Designing a nanobody against a 4Fe-4S ferredoxin-type protein

The target is a 4Fe-4S ferredoxin-type domain-containing protein, and the sequence used here may be just one of its domains. The site combines lysine-rich strands and loops with the nearby N-terminus. The binder is a 125-residue nanobody (VHH), numbered sequentially along its chain rather than by an antibody scheme.

Target sequence: MPKKRYKIEYDPQACIGAGPCAAVSPEQWYLDEQRKAHAKGGIKNKATGHEILECDEAELDEHMNAAVSCPVQVIKIFDQETGKQLV

Starting nanobody: DVQLVESGGGLVNPGGSLRLSCAASGRLFKHATMGWFRQAPGKEREFVVAIDRNGITYDAVSLEGRFTISRDNAKNTVYLQINSLRPEDTAVYYCASVLGAEESTLKDVDEYDYWGQGTLVTVSS

Modelled complex:
């Protein structure tokens, strides 16, 4: 598959357990049994503990809404074409 | 060309553990990113774990850390340790390899250039 334009990096260890990401963007985010939020389809880098996924523009708004809803802003979104961090 | 051969599959009880092996050919093994994927009946092949040439490992968050990859470059072999087995883990498990992968695409089947023939793991229900 071609590389998608946006990369999402999420640090669940900084998550305070509140679920605004899952509530605001339930098609893309969910809560596990320990009430930690996760993006669907993420992979975890075991060295950093960060969870990583890509999305295209069709999903971008939902991930942006999740990121701005998180009180600690531990969801980061990068535009891989420009190299800019959007959140 | 790279040849990959998985082994170690079989029938296991729920809650059990199993270790799969993947023997690789070629002198470039130590530079490859190695991955394990699985395919349950009627489903698409899905990402389980990967390990890059520096030993950094990645797993599918949905699998809750029950799958661990490791490599032995001296033996040209990669391993998959599966713990706390559940009936939904029943699948054919495939080893895959690629040079130069980006971390954000490691879950993509199309990222990998070489594939083994798979080994069947059956978890009794």
């Amino acid at each position: 598959m071609p590389k998608k334009r946006y990369k999402i990096e999420y640090d669940p260890q900084a998550c305070i357990g509140a679920g605004p990401c899952a509530a605001v963007s339930p098609e893309q985010w969910y809560l596990d049994e320990q009430r930690k939020a996760h993006a669907k389809g993420g992979i975890k880098n075991k060295a950093t503990g960060h969870e990583i996924l890509e999305c295209d523009e069709a999903e971008l708004d939902e991930h942006m809404n999740a990121a701005v809803s998180c009180p600690v802003q531990v969801i980061k979104i990068f535009d891989q074409e420009t190299g800019k961090q959007l959140v | 060309d790279v040849q990959l051969v998985e082994s170690g599959g079989g029938l296991v009880n729920p809650g059990g553990s199993l270790r799969l092996s993947c023997a690789a050919s070629g002198r470039l093994f130590k530079h490859a990113t190695m991955g394990w994927f699985r395919q349950a009946p009627g489903k698409e092949r899905e990402f389980v774990v990967a390990i890059d040439r520096n030993g950094i490992t990645y797993d599918a968050v949905s699998l809750e850390g029950r799958f661990t990859i490791s490599r032995d470059n001296a033996k040209n072999t990669v391993y998959l340790q599966i713990n706390s087995l559940r009936p939904e883990d029943t699948a054919v498990y495939y080893c895959a390899s690629v040079l130069g992968a980006e971390e954000s695409t490691l879950k993509d089947v199309d990222e990998y250039d070489y594939w083994g023939q798979g080994t069947l793991v059956t978890v009794s229900s």

All structures and outcomes here are computed, and none has been tested by experiment. At the start, the nanobody's CDR2 and neighbouring framework lie along target residues Gly42 to Ala47, while CDR3 reaches target Met1, Lys7, Ile52 and Glu54. Each step makes substitutions in the working design, the best nanobody so far, and is compared with it.

The first step is Asp59Gln + Asp110Trp. Asp59 in CDR2 forms a backbone hydrogen bond with target Lys44 and a salt bridge with target Lys46, and Asp110 in CDR3 rests against target Met1. By the model, the variant is less likely to bind. It has no reliable pose and is dropped. Losing the charge beside the lysine may matter, though the bulky tryptophan could also be responsible.

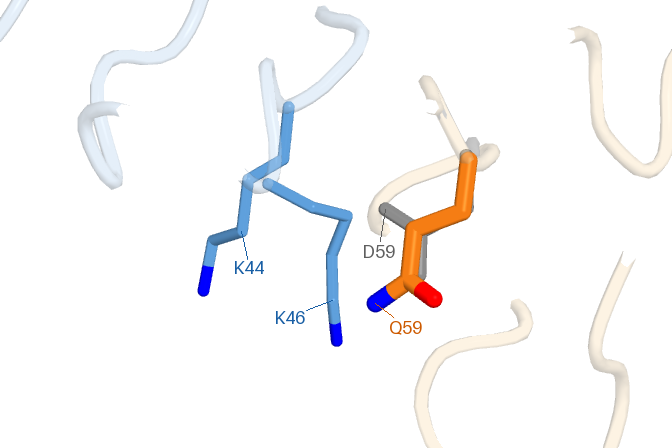
Asp59Gln beside target Lys44 and Lys46, with the old side chain gray, the new one orange and target residues blue. Each close-up shows one of several predicted models, with close polar atoms joined by dashes; the description keeps to bonds found in a majority of the models.

Tyr58Thr replaces a CDR2 ring that lies against target Ile43, Lys44 and Asn45. The predicted chance of binding is about the same. However, the nanobody docks differently and the threonine makes no lasting contact, so this says little about the ring's role in the original pose. Tyr58 stays.

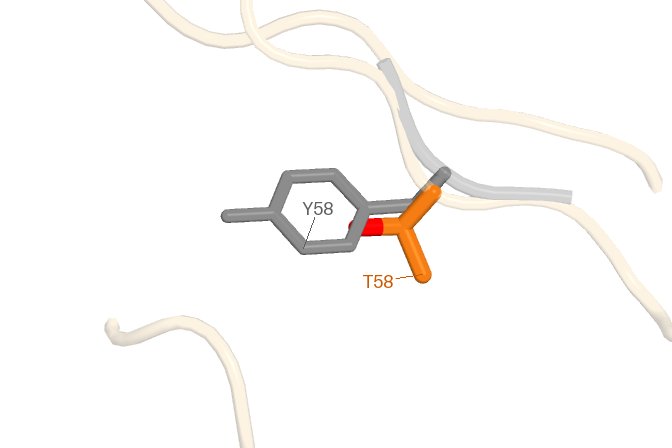
Tyr58Thr, with the old binder laid onto the new pose and no target residue near enough to draw.

In CDR3, Ser104Tyr + Leu106Trp changes a serine that touches target Lys7 and hydrogen-bonds to target Glu54, and a leucine that grazes target Ile43. Binding becomes far less likely in the model, and the pair is discarded. No convincing pose emerges, perhaps because one or both large rings crowd the loop.

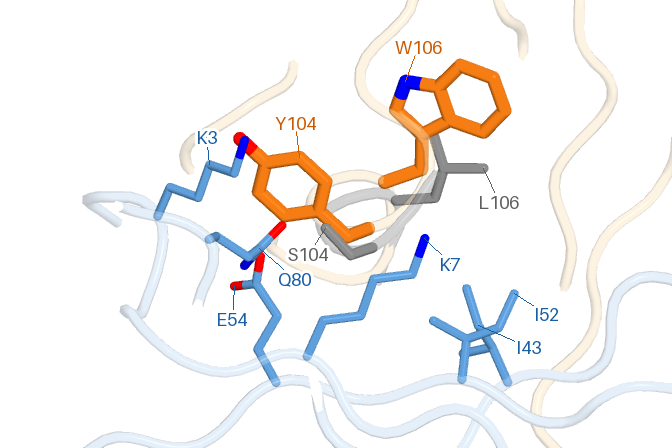
Ser104Tyr + Leu106Trp laid onto the earlier pose, near target Lys7, Ile43 and Glu54.

Asp59Glu + Asp110Glu lengthens the acids facing target Lys46 and Met1, respectively. The prediction hardly moves, and the working design stands. Glu59 keeps the backbone bond and salt bridge, while Glu110 only brushes the methionine. Position 59 appears to accept either acid.

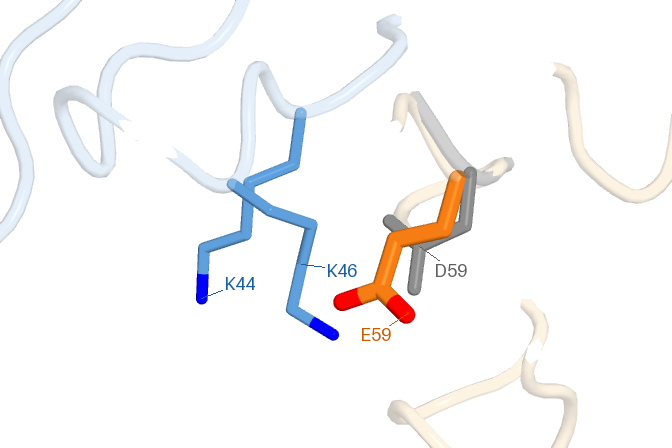
Asp59Glu with target Lys44 and Lys46.

Next comes Glu103Phe + Ser104Arg in CDR3. Glu103 forms a salt bridge with target Lys7 and leans on target Ile52, and Ser104 contacts target Lys7 and Glu54. The model finds this variant much less likely to bind, and it is rejected. Its placement is uncertain. Removing an acid and adding a positive charge beside the same lysine could each do harm.

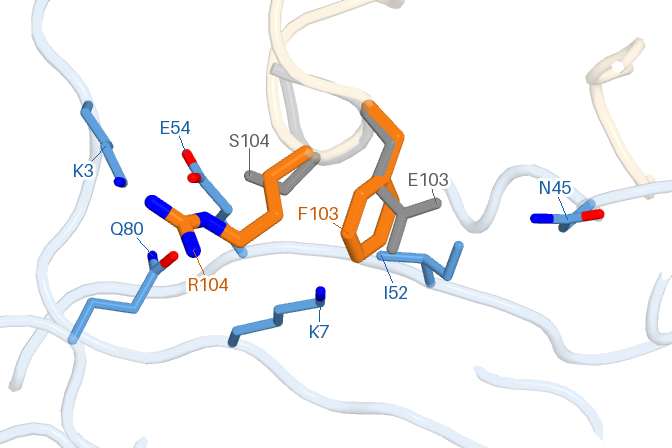
Glu103Phe + Ser104Arg laid onto the earlier pose, near target Lys7, Ile52 and Glu54.

Asn54Asp + Asp108Arg alters a CDR2 residue with no stable target contact and a CDR3 acid that sits close to the like-charged target Glu54. This variant is more likely to bind, by the model, and becomes the working design. Arg108 forms a salt bridge with target Glu54 and hydrogen-bonds to the backbone of target Met1 and Pro2. The binder's Ser104 lets go of that glutamate, and its Leu106 settles against target Ile43. Turning repulsion into attraction is the likely reason, since Asp54 still makes no steady contact, but neither substitution is tested alone.

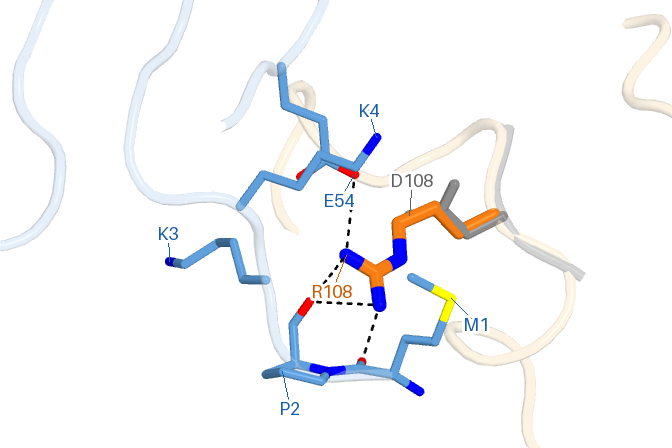
Asp108Arg with target Met1, Pro2 and Glu54.

Thr57Val + Asp59Glu changes CDR2 residues that flank target Lys46 and pair with the target backbone at Lys46 and Lys44, respectively. Predicted binding improves, and both are carried forward. Their contacts are unchanged, while the binder's Glu103 gains a hydrogen bond to target Asn45 and its Leu106 eases off target Ile43. Valine may suit the strand-like backbone, but the contacts do not clearly explain the gain.

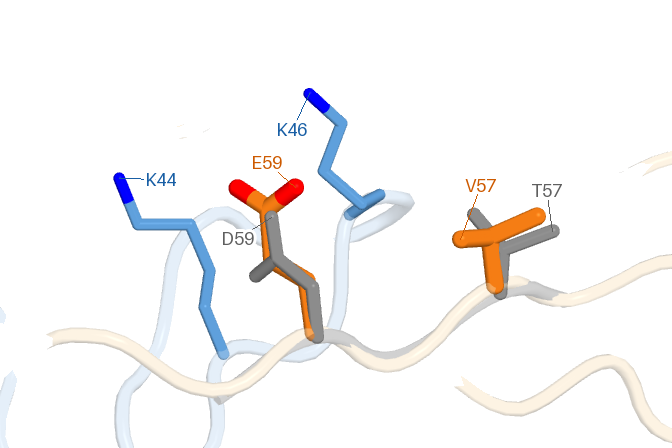
Thr57Val + Asp59Glu with target Lys44 and Lys46.

Tyr58Phe + Arg108Lys takes the hydroxyl from the ring lying on target Ile43 and Asn45, and swaps the arginine that links target Met1, Pro2 and Glu54. The result is less likely to bind in the model and is set aside. Phe58 loses target Ile43. Lys108 keeps the salt bridge and the bond to target Pro2 but loses target Met1, and the binder's Ser104 leaves target Lys7. Lysine offers fewer hydrogen-bond donors than arginine, though either substitution could account for the decline.

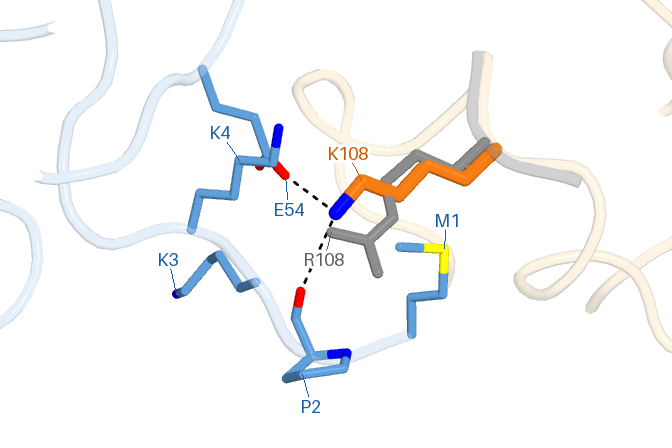
Arg108Lys with target Met1, Pro2 and Glu54.

With Glu102Met + Leu106Lys, the CDR3 residues replaced are an acid paired with target Lys3 and a leucine in faint contact with target Ile43. The modelled likelihood of binding falls sharply, so neither is kept. No dependable pose is found. Both make the loop more positive, which probably suits this lysine-rich surface poorly.

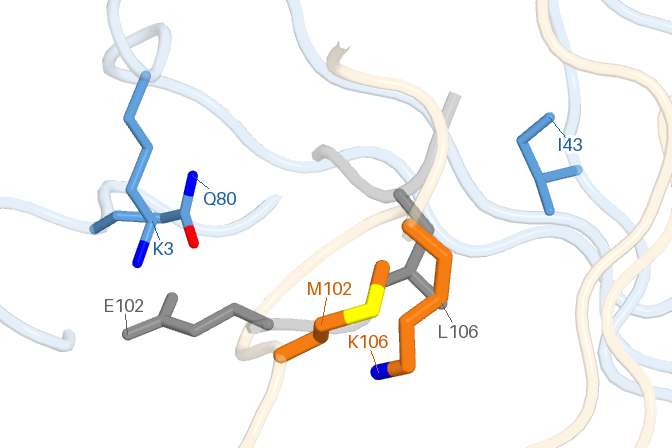
Glu102Met + Leu106Lys with target Lys3, Ile43 and Gln80.

Ile56Gly + Tyr58Leu acts on CDR2, where Ile56 touches target Ala47 and Tyr58 covers target Ile43 and Asn45. By the model, binding is far less likely, and the working design is retained. The variant cannot be placed with confidence. Both substitutions remove packing surface, and glycine may also loosen the backbone.

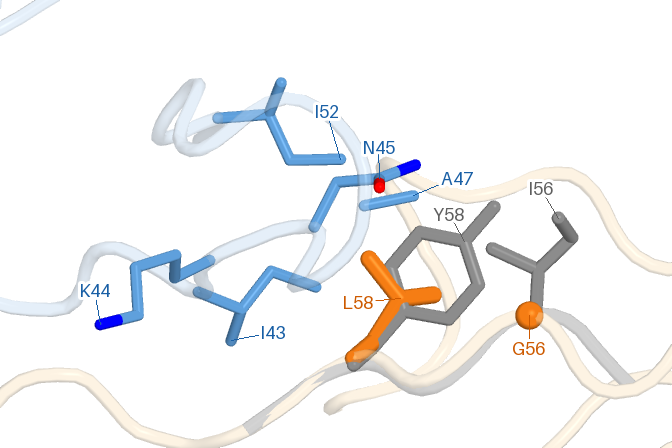
Ile56Gly + Tyr58Leu with target Ile43, Asn45 and Ala47.

Thr105Trp enlarges a CDR3 residue that rests on target Lys3. The model rates it more likely to bind, and it joins the working design. Trp105 keeps that contact and also lies against target Glu54, hydrogen-bonding to it. The binder's Glu102 switches its salt bridge from target Lys3 to Lys7, and both it and Ser104 gain hydrogen bonds to target Gln80. The indole probably helps by offering a broad face and an NH donor, with the neighbouring adjustments perhaps contributing.

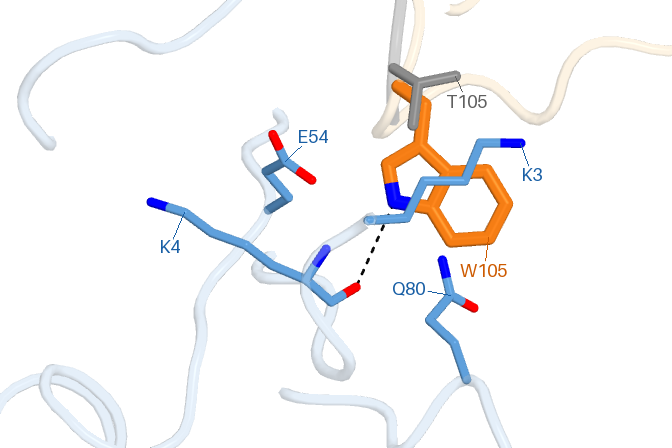
Thr105Trp with target Lys3, Glu54 and Gln80.

In Val57Gln + Arg108Tyr, the valine sits against target Lys46, and the arginine now contacts target Met1, Pro2, Lys3 and Glu54. Binding is predicted to be less likely, and the pair is not adopted. Gln57 keeps the valine's contacts, but Tyr108 retains only target Lys3. The binder's Ser104 returns to target Glu54, while its Tyr58, Glu102 and Glu103 lose some contacts. Losing the arginine's salt bridge and backbone bonds is the most plausible cause.

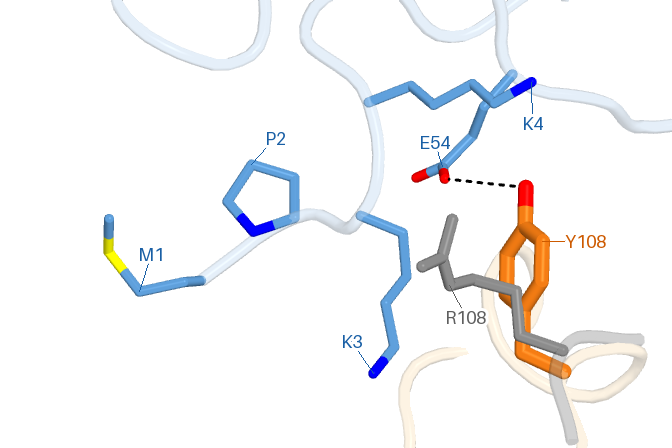
Arg108Tyr with target Met1, Pro2, Lys3 and Glu54.

Val57Arg puts a positive charge where valine touches target Lys46 and bonds to its backbone. The model sees little difference, and valine remains. Arg57 makes the same contacts, suggesting that this position works largely through its main chain.

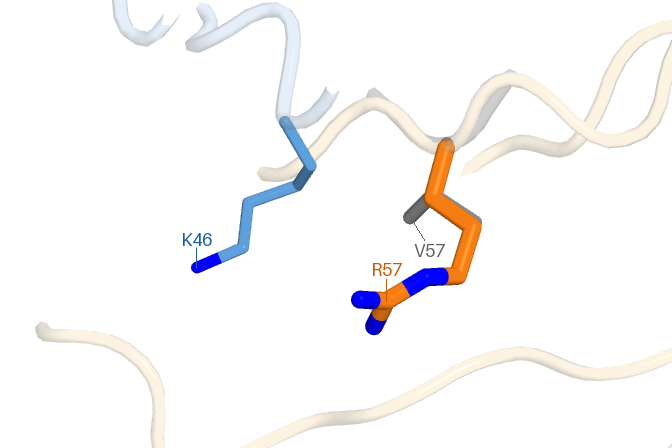
Val57Arg beside target Lys46.

Lys107Arg replaces a CDR3 lysine that hydrogen-bonds to the backbone of target Gly41 and lies along target Ile43. The variant is about as likely to bind in the model, so lysine stays. Arginine preserves both interactions and adds some packing on the glycine. Either long, basic side chain seems adequate.

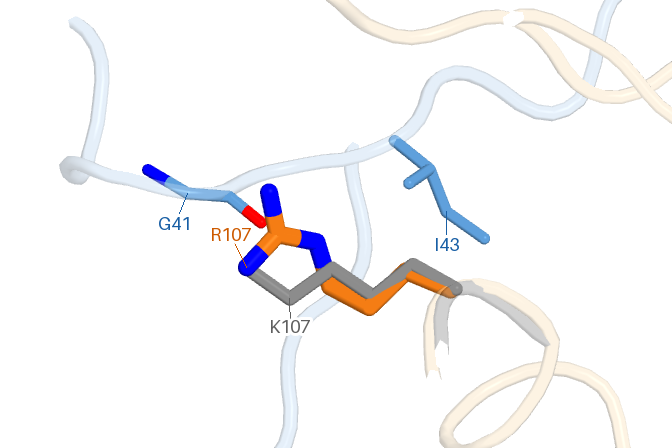
Lys107Arg with target Gly41 and Ile43.

Glu103Phe, now alone, removes the acid that pairs with target Lys7, hydrogen-bonds to target Asn45 and touches target Ile52. Predicted binding drops steeply, and the substitution is rejected. There is no trustworthy pose. A phenyl ring can replace neither polar interaction, which may also explain the earlier result with Glu103Phe + Ser104Arg.

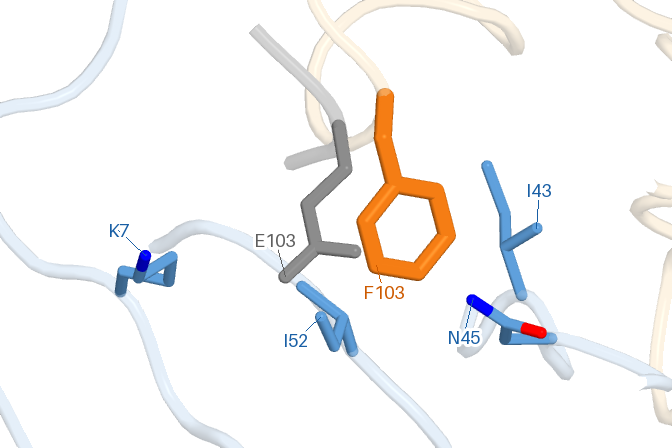
Glu103Phe with target Lys7, Asn45 and Ile52.

Tyr58Leu is also tried alone, at a point where the tyrosine lies on target Ile43 and Asn45 and hydrogen-bonds to the latter. It is much less likely to bind, according to the model, and tyrosine is kept. Leucine touches both residues but loses the hydrogen bond. This pose seems to need more than hydrophobic contact here, although threonine was tolerated earlier with a different docking.

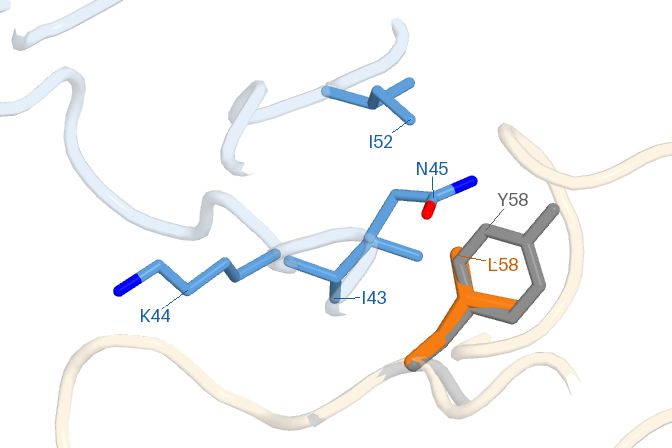
Tyr58Leu with target Ile43 and Asn45.

Gly55Asp + Val57Arg combines a CDR2 position that has no regular target contact with the one beside target Lys46. The modelled outcome is essentially unchanged, as is the working design. Asp55 finds no partner and Arg57 repeats the valine's contacts, so the new charges appear to add little.

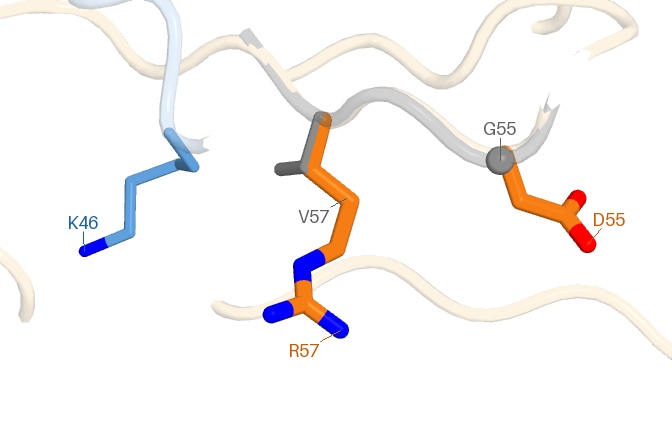
Gly55Asp + Val57Arg with target Lys46.

Tyr58Asn + Glu59Asn replaces the ring on target Ile43 and Asn45 and the acid that engages target Lys44 and Lys46. The model makes binding far less likely, and the pair is discarded. The nanobody shifts to another pose in which neither asparagine holds a contact. Losing ring and charge together probably unseats CDR2, though their shares cannot be separated.

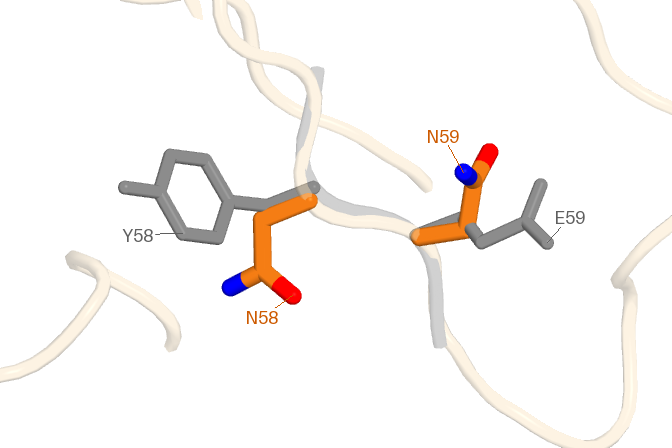
Tyr58Asn + Glu59Asn, with the old binder laid onto the new pose and no target residue near enough to draw.

The best design overall carries Asn54Asp + Thr57Val + Asp59Glu + Thr105Trp + Asp108Arg. By the model it is far more likely to bind than the starting nanobody, although confidence in its interface is only moderate.

Final nanobody: DVQLVESGGGLVNPGGSLRLSCAASGRLFKHATMGWFRQAPGKEREFVVAIDRDGIVYEAVSLEGRFTISRDNAKNTVYLQINSLRPEDTAVYYCASVLGAEESWLKRVDEYDYWGQGTLVTVSS

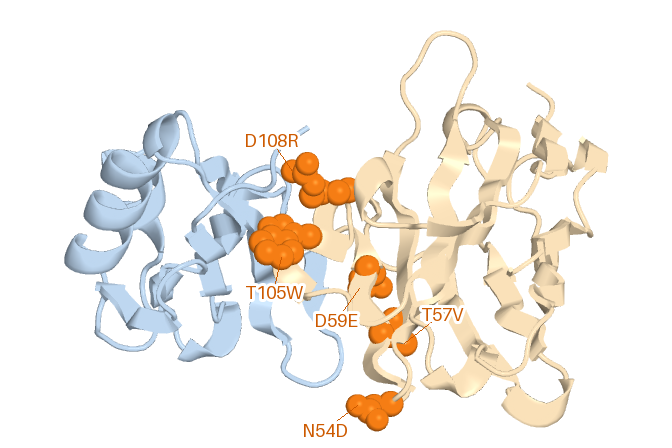
The final complex, with the target pale blue, the binder pale orange and side chains that differ from the start as orange spheres.

The predictions favor a binder that pairs its backbone with target Gly42, Lys44 and Lys46, here through positions 61, 59 and 57. Along that stretch they prefer tyrosine at 58 against target Ile43 and Asn45, and an acid at 59 for target Lys46, while 57 tolerates varied side chains. Binder Phe47, Ile56 and Val61 supply nonpolar packing, though none is tested alone.

In CDR3, the predictions favor glutamates at 102 and 103 facing target Lys7, tryptophan at 105 against target Lys3 and Glu54, lysine or arginine at 107, and arginine at 108 to join target Glu54 with the N-terminal backbone. They argue against phenylalanine at 103 and leucine at 58. On the weaker evidence of paired substitutions, they also suggest avoiding an acid at 108, neutral residues at 59 or 102, glycine at 56, and large or basic replacements at 104 and 106.